# Tuning a nanobody against a winged helix-turn-helix regulator

The surface covered by this nanobody belonged to a bacterial winged helix-turn-helix transcriptional regulator. It ran from one helix, through an exposed loop, onto the next helix and a nearby strand, mixing hydrophobic patches with negatively charged glutamates.

Target sequence: MRENGVVSIPAPTKPQLDAAARTFSLLATPVRLHLVALASEGEYDVGTLSELVGVSIATVSQHLSKLRLAGIISARREGRRQIYTVEDPHVIAMVEQILEHIAPDGTIAPDE

Starting nanobody sequence: EVQLVESGGGVVQPGGSLRLSCAASGFSLSLNVMYWYRQAAGIERELIASIMGEVTTYYVDSVKGRFTISRDNSENTMYLQMNSLRAEDTGLYYCAKLAKSVVASLLQPPSDMAVWGQGTLVTVSS

Folding the sequences together gives this model.
Amino acid sequence: MRENGVVSIPAPTKPQLDAAARTFSLLATPVRLHLVALASEGEYDVGTLSELVGVSIATVSQHLSKLRLAGIISARREGRRQIYTVEDPHVIAMVEQILEHIAPDGTIAPDE
Amino acid sequence: EVQLVESGGGVVQPGGSLRLSCAASGFSLSLNVMYWYRQAAGIERELIASIMGEVTTYYVDSVKGRFTISRDNSENTMYLQMNSLRAEDTGLYYCAKLAKSVVASLLQPPSDMAVWGQGTLVTVSS
Repeated sequence: MRENGVVSIPAPTKPQLDAAARTFSLLATPVRLHLVALASEGEYDVGTLSELVGVSIATVSQHLSKLRLAGIISARREGRRQIYTVEDPHVIAMVEQILEHIAPDGTIAPDE
Repeated sequence: EVQLVESGGGVVQPGGSLRLSCAASGFSLSLNVMYWYRQAAGIERELIASIMGEVTTYYVDSVKGRFTISRDNSENTMYLQMNSLRAEDTGLYYCAKLAKSVVASLLQPPSDMAVWGQGTLVTVSS
């Protein structure tokens, strides 16, 4: 099983593979990956996410709808604003590990 | 561990300039709204500047046109360029990170911050 940090992946079912593939497909868009990283770090409304990502509010809203429908990002109302966050610790951990592994210039960074 | 370390403070004459740095570790500046606060003796911490993204900024009226907030995401460092310094600018300057459970915005009271730097002292005197 585990030995010196090596992880054994259990045999997946077909529904697990299909669901995982849909999740990765959603994160394969740099804007959506950026939104998930932001919402993993804190709580933001759509206007703040638009400013942080550097794309229009309409574009951010469309991506957030896809992420919310897939269960990747959560939303709640606070007055008139929709507040977005990632609550699932597995999504947070996945995004953190991928970004830690890739250097700022886009090359594969060495693990420690 | 999330840490913020300010530097660049010092003694300067009125009309002079200083550049403050805030080095962040344990989190990414690019994923956060970031804040500079100032504390003069006997006064509560005052929000003086904040930055969201690359260009969206806030400045308190007393520093507009004199101070410029910026960040270098590749160095994970935020800056405050302070020009035309006045005696009233004397104080401790802090950078701060918002508590994760608080909705981020350009204007935040100091009570919403989870992490503070140690502060860097700026003294403007002739």

All structures and effects here came from computing and comparing predicted complexes, with nothing measured. Residues are numbered sequentially along each chain, without an antibody scheme.

All three binding loops (CDRs) met the target at the start. In CDR1, Leu31 nestled against the target's Ala37, Leu38 and Glu41 and hydrogen-bonded through its backbone to Tyr44, while Asn32 bonded to target Glu41. In CDR2, Met52 lay across the target's Thr48, Glu51 and Leu52, and Thr56 hydrogen-bonded to that same glutamate. CDR3 reached the target's Ser40, Glu41, Glu43, Tyr44 and Ile83. Each round was compared with the reference, meaning the best design up to that point.

## CDR1 and the CDR3 loop

In round 1, Ser28Arg and Ser101Asn likely made the nanobody a tighter binder than the starting design. Ser28 in CDR1 had no steady partner, whereas arginine rested against Leu99 in a helix near the target's C-terminus. Position 101 in CDR3 only grazed target Glu43, before and after. The arginine's long carbon stem meeting a leucine was a plausible source of the gain, although neither mutation was tested alone. Both entered the reference.

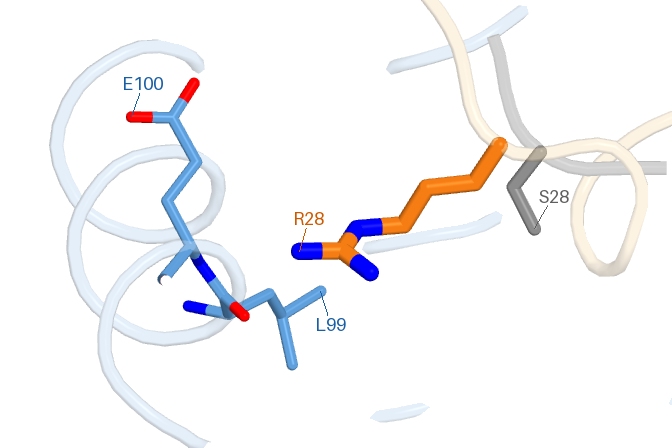
Ser28Arg beside target Leu99 and Glu100, with the old side chain gray, the new one orange and the target's residues blue. Here and below, any dashes link polar atoms that lie close in one sampled model; a bond that most other predictions lack is treated as absent in the text.

Under Val102Gly and Ala104Tyr, in round 2, predicted binding was far worse. In CDR3, Val102 had merely brushed target Glu43, but Ala104 had shared a backbone-to-backbone hydrogen bond with it and sat against target Tyr44. The variant could not be placed on the target with confidence. Glycine may have loosened the loop, or tyrosine may have crowded it, and neither was kept.

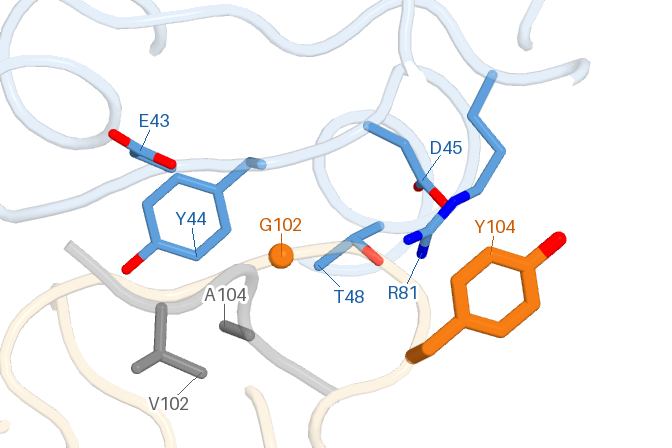
Ala104Tyr and Val102Gly, overlaid on the earlier design's pose, near target Glu43, Tyr44 and Asp45.

The Ala104Leu variant of round 3 was expected to bind much less tightly than the reference and was dropped. This mutation alone left the complex without a reliable pose. A hydrogen bond between backbones requires two chains to approach closely, so alanine probably suited the target's Glu43 and Tyr44 because it took up so little room.

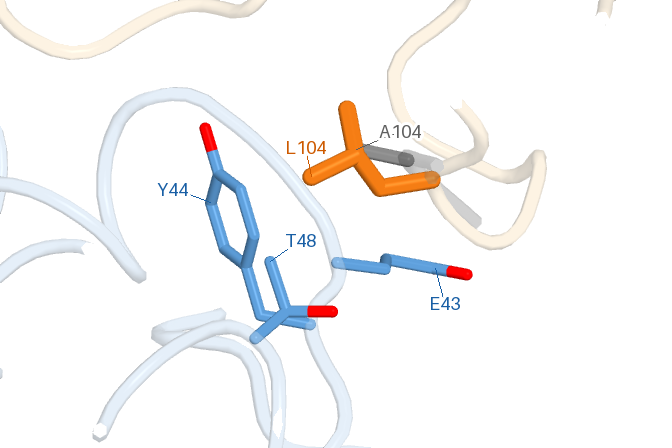
Ala104Leu with target Glu43, Tyr44 and Thr48.

For Val102Ala and Val103Ile, in round 4, computed binding held about steady. Alanine at 102 skimmed target Glu43 just as valine had. In the reference, Val103 lay against the target's Glu43 and Ile83, while isoleucine met Glu78 and Ile83, both in strands. The extra carbon seemed to exchange one neighbor for another while preserving the hydrophobic contact. With no clear gain, the reference kept both valines.

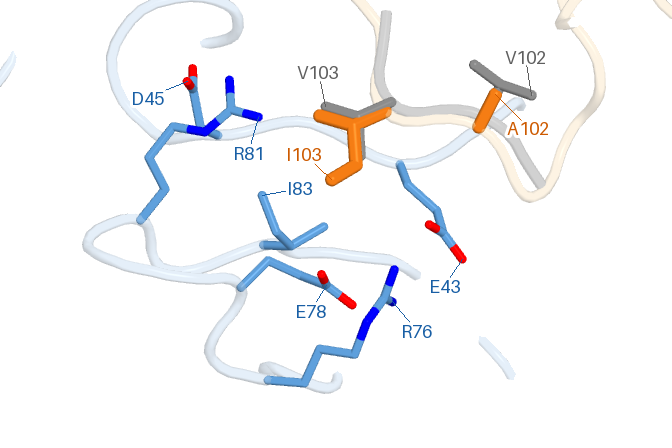
Val103Ile and Val102Ala near target Glu43, Arg76, Glu78 and Ile83.

In round 5, Ala104Trp greatly weakened predicted binding and was discarded. Alanine's close fit to the target's Glu43 and Tyr44 gave way to an uncertain placement of the nanobody. A broad aromatic ring had now fared like the branched leucine, suggesting that the difficulty was size.

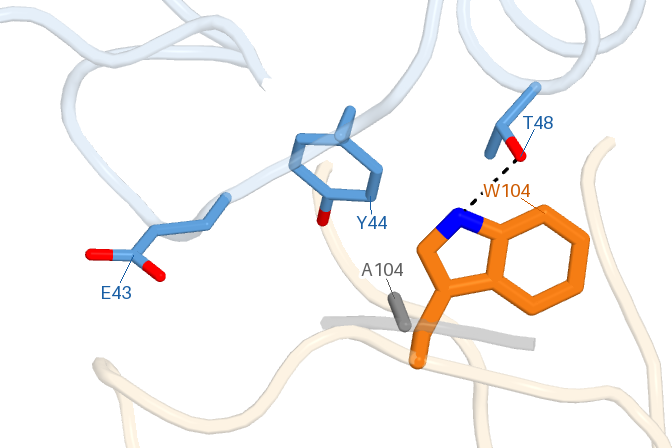
Ala104Trp with target Glu43, Tyr44 and Thr48.

With Asn101Asp and Val102Leu, in round 6, the modelled complex held together far less tightly than the reference. Both original CDR3 residues had only glancing contact with target Glu43, so their contacts did not explain why no dependable pose emerged. Aspartate may have been repelled by the glutamate, or leucine may have altered the loop's shape. The reference stayed unchanged.

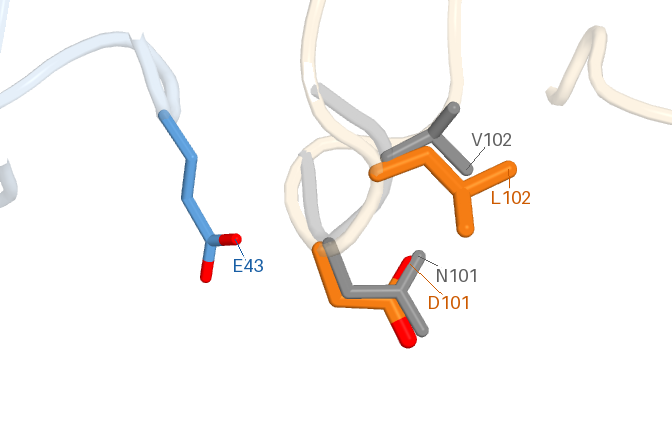
Asn101Asp and Val102Leu beside target Glu43.

## CDR2 and the CDR3 contacts around target Ser40

Round 7 paired Gly53Phe with Ala104Met, which likely made the nanobody a much looser binder. Gly53 in CDR2 had scarcely reached target Leu52, and Ala104 had held the target's loop at Glu43 and Tyr44. The variant had no trustworthy placement and was set aside. Another large residue at 104 could have accounted for that, leaving the effect of phenylalanine unknown.

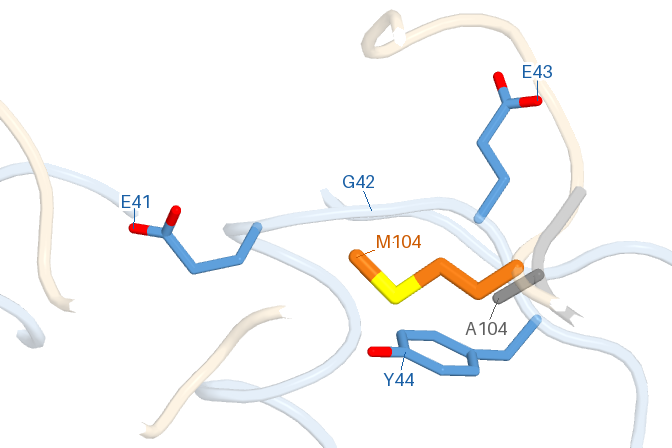
Ala104Met with target Glu41, Gly42, Glu43 and Tyr44.

Under Gly53Asn and Lys100Arg, in round 8, predicted binding was better. Asparagine hydrogen-bonded to the backbone of target Glu51, where glycine had offered no side chain. In CDR3, Lys100 had bonded to the backbone of target Ser40 and leaned on Glu41. Arginine gave up that packing but bonded to the backbones of both Ser40 and Val86, as its broad guanidinium group is well shaped to do.

Elsewhere, the binder's Met52 lost its contact with target Leu52. The new hydrogen bonds presumably outweighed the losses, though the credit could not be divided between the mutations. Both were carried forward.

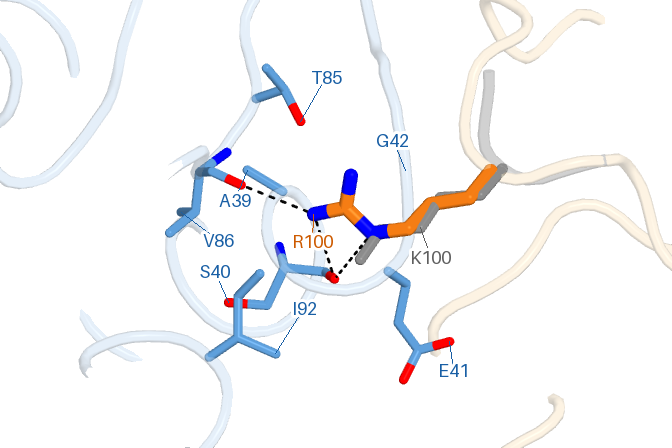
Lys100Arg among target Ser40, Glu41, Val86 and Ile92.

For Val33Gln and Arg100Lys, in round 9, computed binding was far lower, and neither was retained. Lysine returned to its earlier contacts with target Ser40 and Glu41, losing the bond to Val86. In CDR1, Val33 had lightly touched target Thr48, while glutamine grazed Tyr44 and Leu52. The binder's Thr56 also stopped resting against target Glu51. The lost hydrogen bond may have contributed, as may a longer, polar side chain at 33 disturbing CDR2.

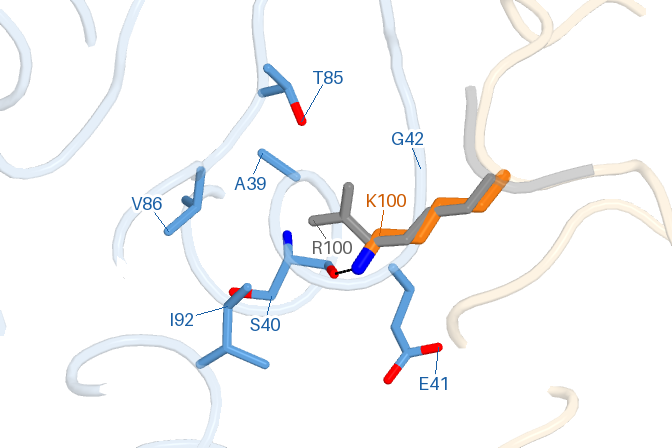
Arg100Lys among target Ser40, Glu41, Val86 and Ile92.

## The edge near target Leu99

The round 10 variant, carrying Arg28Gly and Val102Asn, was expected to bind far less tightly than the reference. By then Arg28 both lay against target Leu99 and hydrogen-bonded to its backbone, while Val102 still hardly touched target Glu43. No convincing pose was found, and the pair was dropped. Removing the arginine side chain was a plausible cause, but a polar residue at 102 could also have mattered.

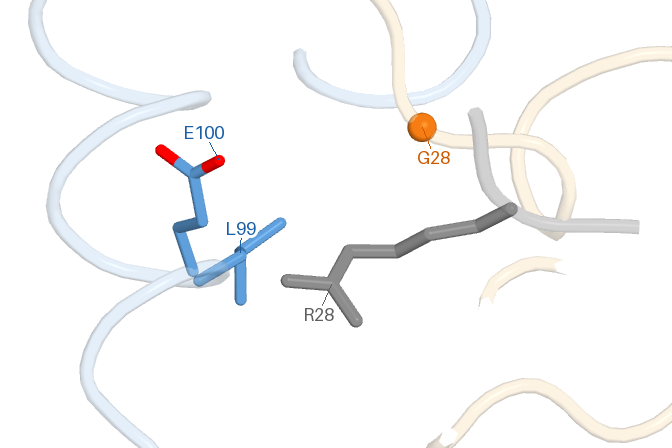
Arg28Gly beside target Leu99 and Glu100.

In round 11, Arg28Lys with Asn53Asp sharply weakened modelled binding. The original residues had bonded to the target's backbone at Leu99 and Glu51 respectively, and the variant could not be positioned reliably. Lysine keeps arginine's charge but has less reach. Aspartate keeps asparagine's shape but cannot donate a side-chain hydrogen bond, and here it would have brought negative charge near Glu51. Either difference might have been responsible, and the reference stood.

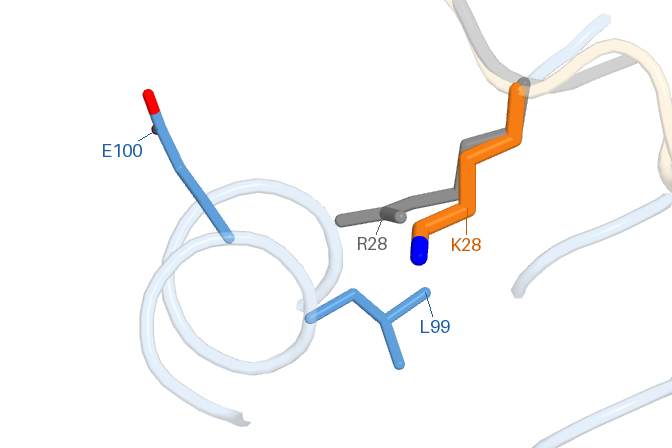
Arg28Lys, overlaid on the earlier design's pose, beside target Leu99 and Glu100.

## The helix under CDR1 and its surroundings

With Leu31Ile and Asn32Asp, in round 12, the complex was predicted to be much looser than the reference. Leu31 had fitted against the target's Ala37, Leu38 and Glu41, with Asn32 hydrogen-bonded to that glutamate. The variant lacked a credible pose and was rejected. Aspartate would have set like charges side by side, while isoleucine would have reshaped the hydrophobic contact, so both were suspects.

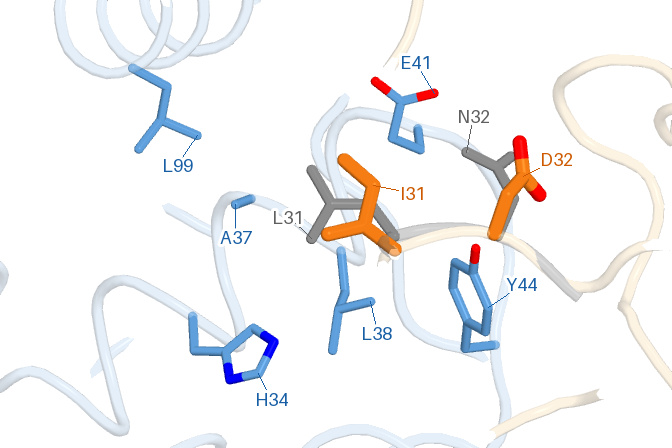
Leu31Ile and Asn32Asp, overlaid on the earlier design's pose, near target Ala37, Leu38, Glu41 and Tyr44.

In round 13, Asn53His and Arg100Asn likely made the nanobody a far weaker binder. Asn53 had bonded to the target's backbone at Glu51, and Arg100 at Ser40 and Val86. With both replaced, the placement became uncertain. Asparagine was probably too short to span the gap that arginine had bridged, and histidine's ring may have been poorly shaped for position 53. Neither was adopted.

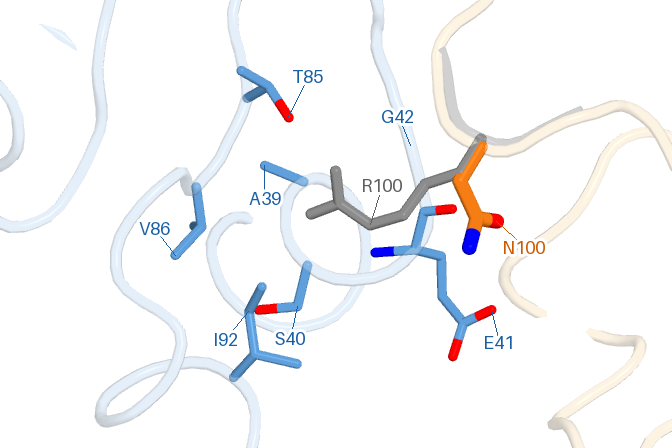
Arg100Asn, overlaid on the earlier design's pose, near target Ser40, Glu41 and Val86.

Under Leu31Val and Val103Tyr, in round 14, computed binding was much worse, and the reference was retained. Both mutations altered hydrophobic contacts, those of Leu31 with target Ala37 and Leu38 and of Val103 with target Ile83, and no reliable arrangement resulted. Valine may have fallen short of the helix. Tyrosine may have been too large for a site that had accepted isoleucine.

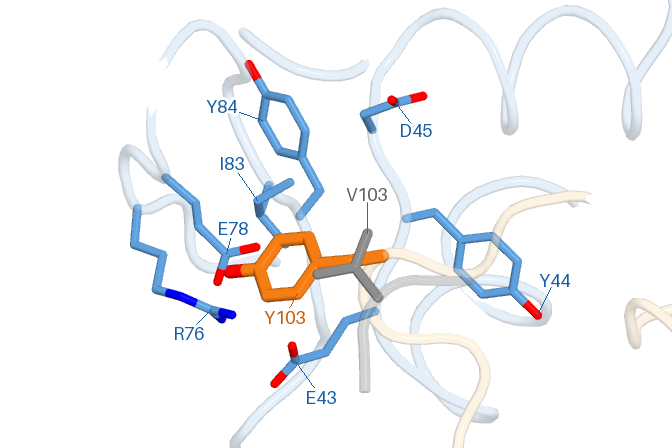
Val103Tyr, overlaid on the earlier design's pose, near target Glu43, Arg76, Glu78 and Ile83.

The Leu31Ser and Asn101Asp variant of round 15 was expected to bind much more weakly than the reference. It had no well-defined pose and was not kept. A small, polar serine could hardly have covered target Ala37 and Leu38 as leucine had. However, aspartate at 101, close to target Glu43, had also featured in the large loss of round 6, so serine could not be assigned all the blame.

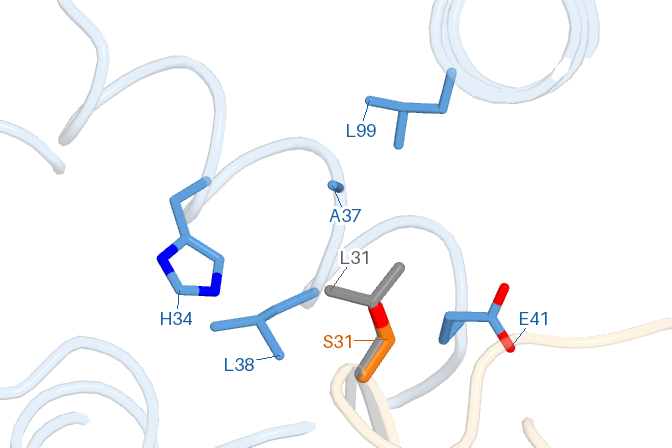
Leu31Ser with target His34, Ala37, Leu38 and Glu41.

For Asn32Tyr and Asn53His, in round 16, predicted binding was much lower. The asparagines had hydrogen-bonded to target Glu41 and to the backbone of Glu51 respectively, and without them the nanobody could not be confidently placed. Tyrosine and histidine can also donate hydrogen bonds, but one or both rings may have held the donor in an unsuitable spot. Both asparagines stayed in the reference.

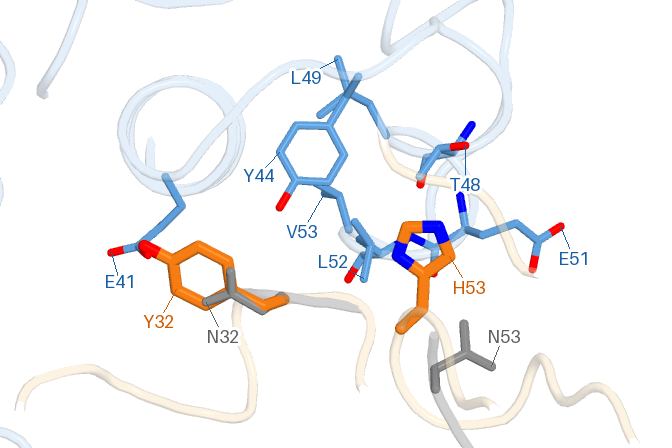
Asn32Tyr and Asn53His, overlaid on the earlier design's pose, near target Glu41, Tyr44, Glu51 and Leu52.

In round 17, Leu31Ile alone severely weakened modelled binding and was discarded. Leucine's fit against the target's Ala37, Leu38 and Glu41 gave way to an unresolved pose, so the loss in round 12 had not required Asn32Asp. Isoleucine has the same atoms as leucine but branches nearer the backbone. The site therefore seemed to select for shape as well as hydrophobicity, consistent with the variants carrying valine and serine there.

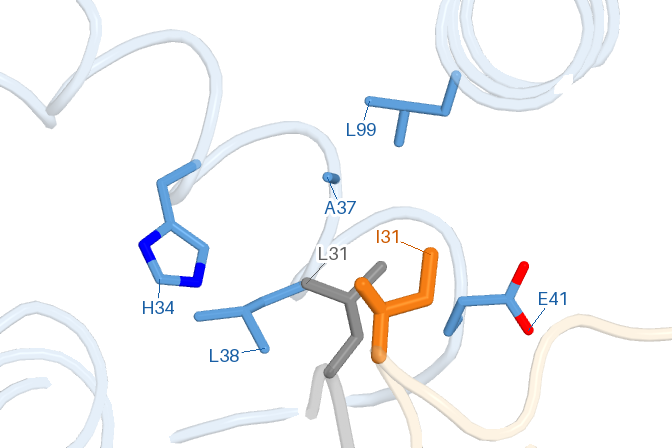
Leu31Ile with target His34, Ala37, Leu38 and Glu41.

With Val33Ile, in round 18, the complex was predicted to hold together more tightly than the reference, and the mutation was kept. Isoleucine only brushed target Thr48, as valine had, so its direct contacts did not explain the gain. The binder's Met52, however, regained its packing against target Leu52. A slightly larger hydrophobic residue at 33 may have supported the neighboring CDR2, an idea that also fitted the loss of Thr56 packing in the variant with glutamine there.

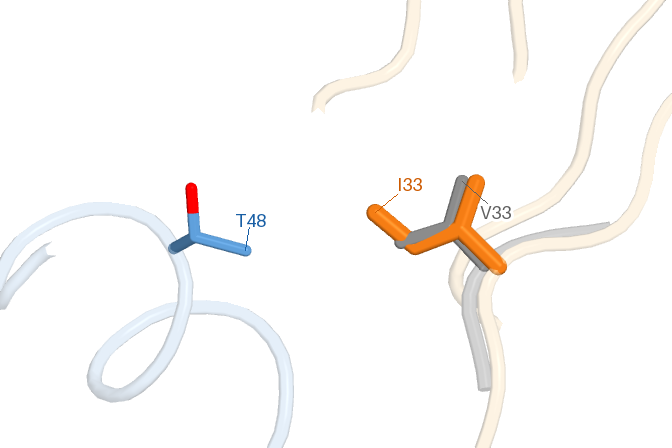
Val33Ile beside target Thr48.

## The interface as a whole

The best design came from round 18 and carried Ser28Arg, Val33Ile, Gly53Asn, Lys100Arg and Ser101Asn. Its interface was modelled with confidence, and its predicted binding was far better than that of the starting nanobody.

Final nanobody sequence: EVQLVESGGGVVQPGGSLRLSCAASGFRLSLNIMYWYRQAAGIERELIASIMNEVTTYYVDSVKGRFTISRDNSENTMYLQMNSLRAEDTGLYYCAKLARNVVASLLQPPSDMAVWGQGTLVTVSS

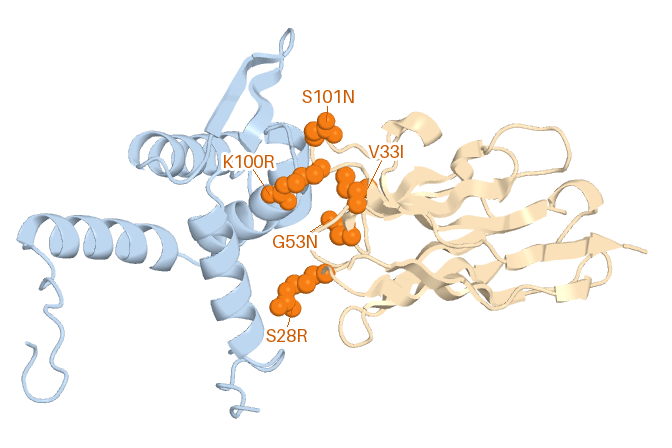
The whole final complex, with the target pale blue, the binder pale orange and the side chains that differ from the start as orange spheres.

The predictions favored a closely fitted core, with leucine at binder position 31 against the target's Ala37, Leu38 and Glu41, and alanine at 104 against its Glu43 and Tyr44. Single mutations supported both choices, as well as isoleucine at 33. Further hydrophobic cover came from Met52 on the target's Thr48 to Leu52 stretch, and from valine or isoleucine at 103 on target Ile83.

Around that core, the favored designs offered hydrogen-bond donors to an acidic surface. Asn32 met target Glu41, Asn53 and Thr56 met target Glu51, and Arg100 reached the backbone of target Ser40, while Arg28 lay on target Leu99. The arginines' bonds to Val86 and Leu99 were absent from the final model and so seemed dispensable. These preferences were less certain, because they came from paired mutations, and Met52 and Thr56 were never varied.

The predictions argued most clearly against bulk at 104 and against replacing leucine at 31, even with its isomer. More tentatively, they disfavored shorter side chains at 28 and 100, glutamine at 33, aromatic rings at 32, 53 and 103, and aspartate at 32, 53 or 101, where it would have faced the target's glutamates.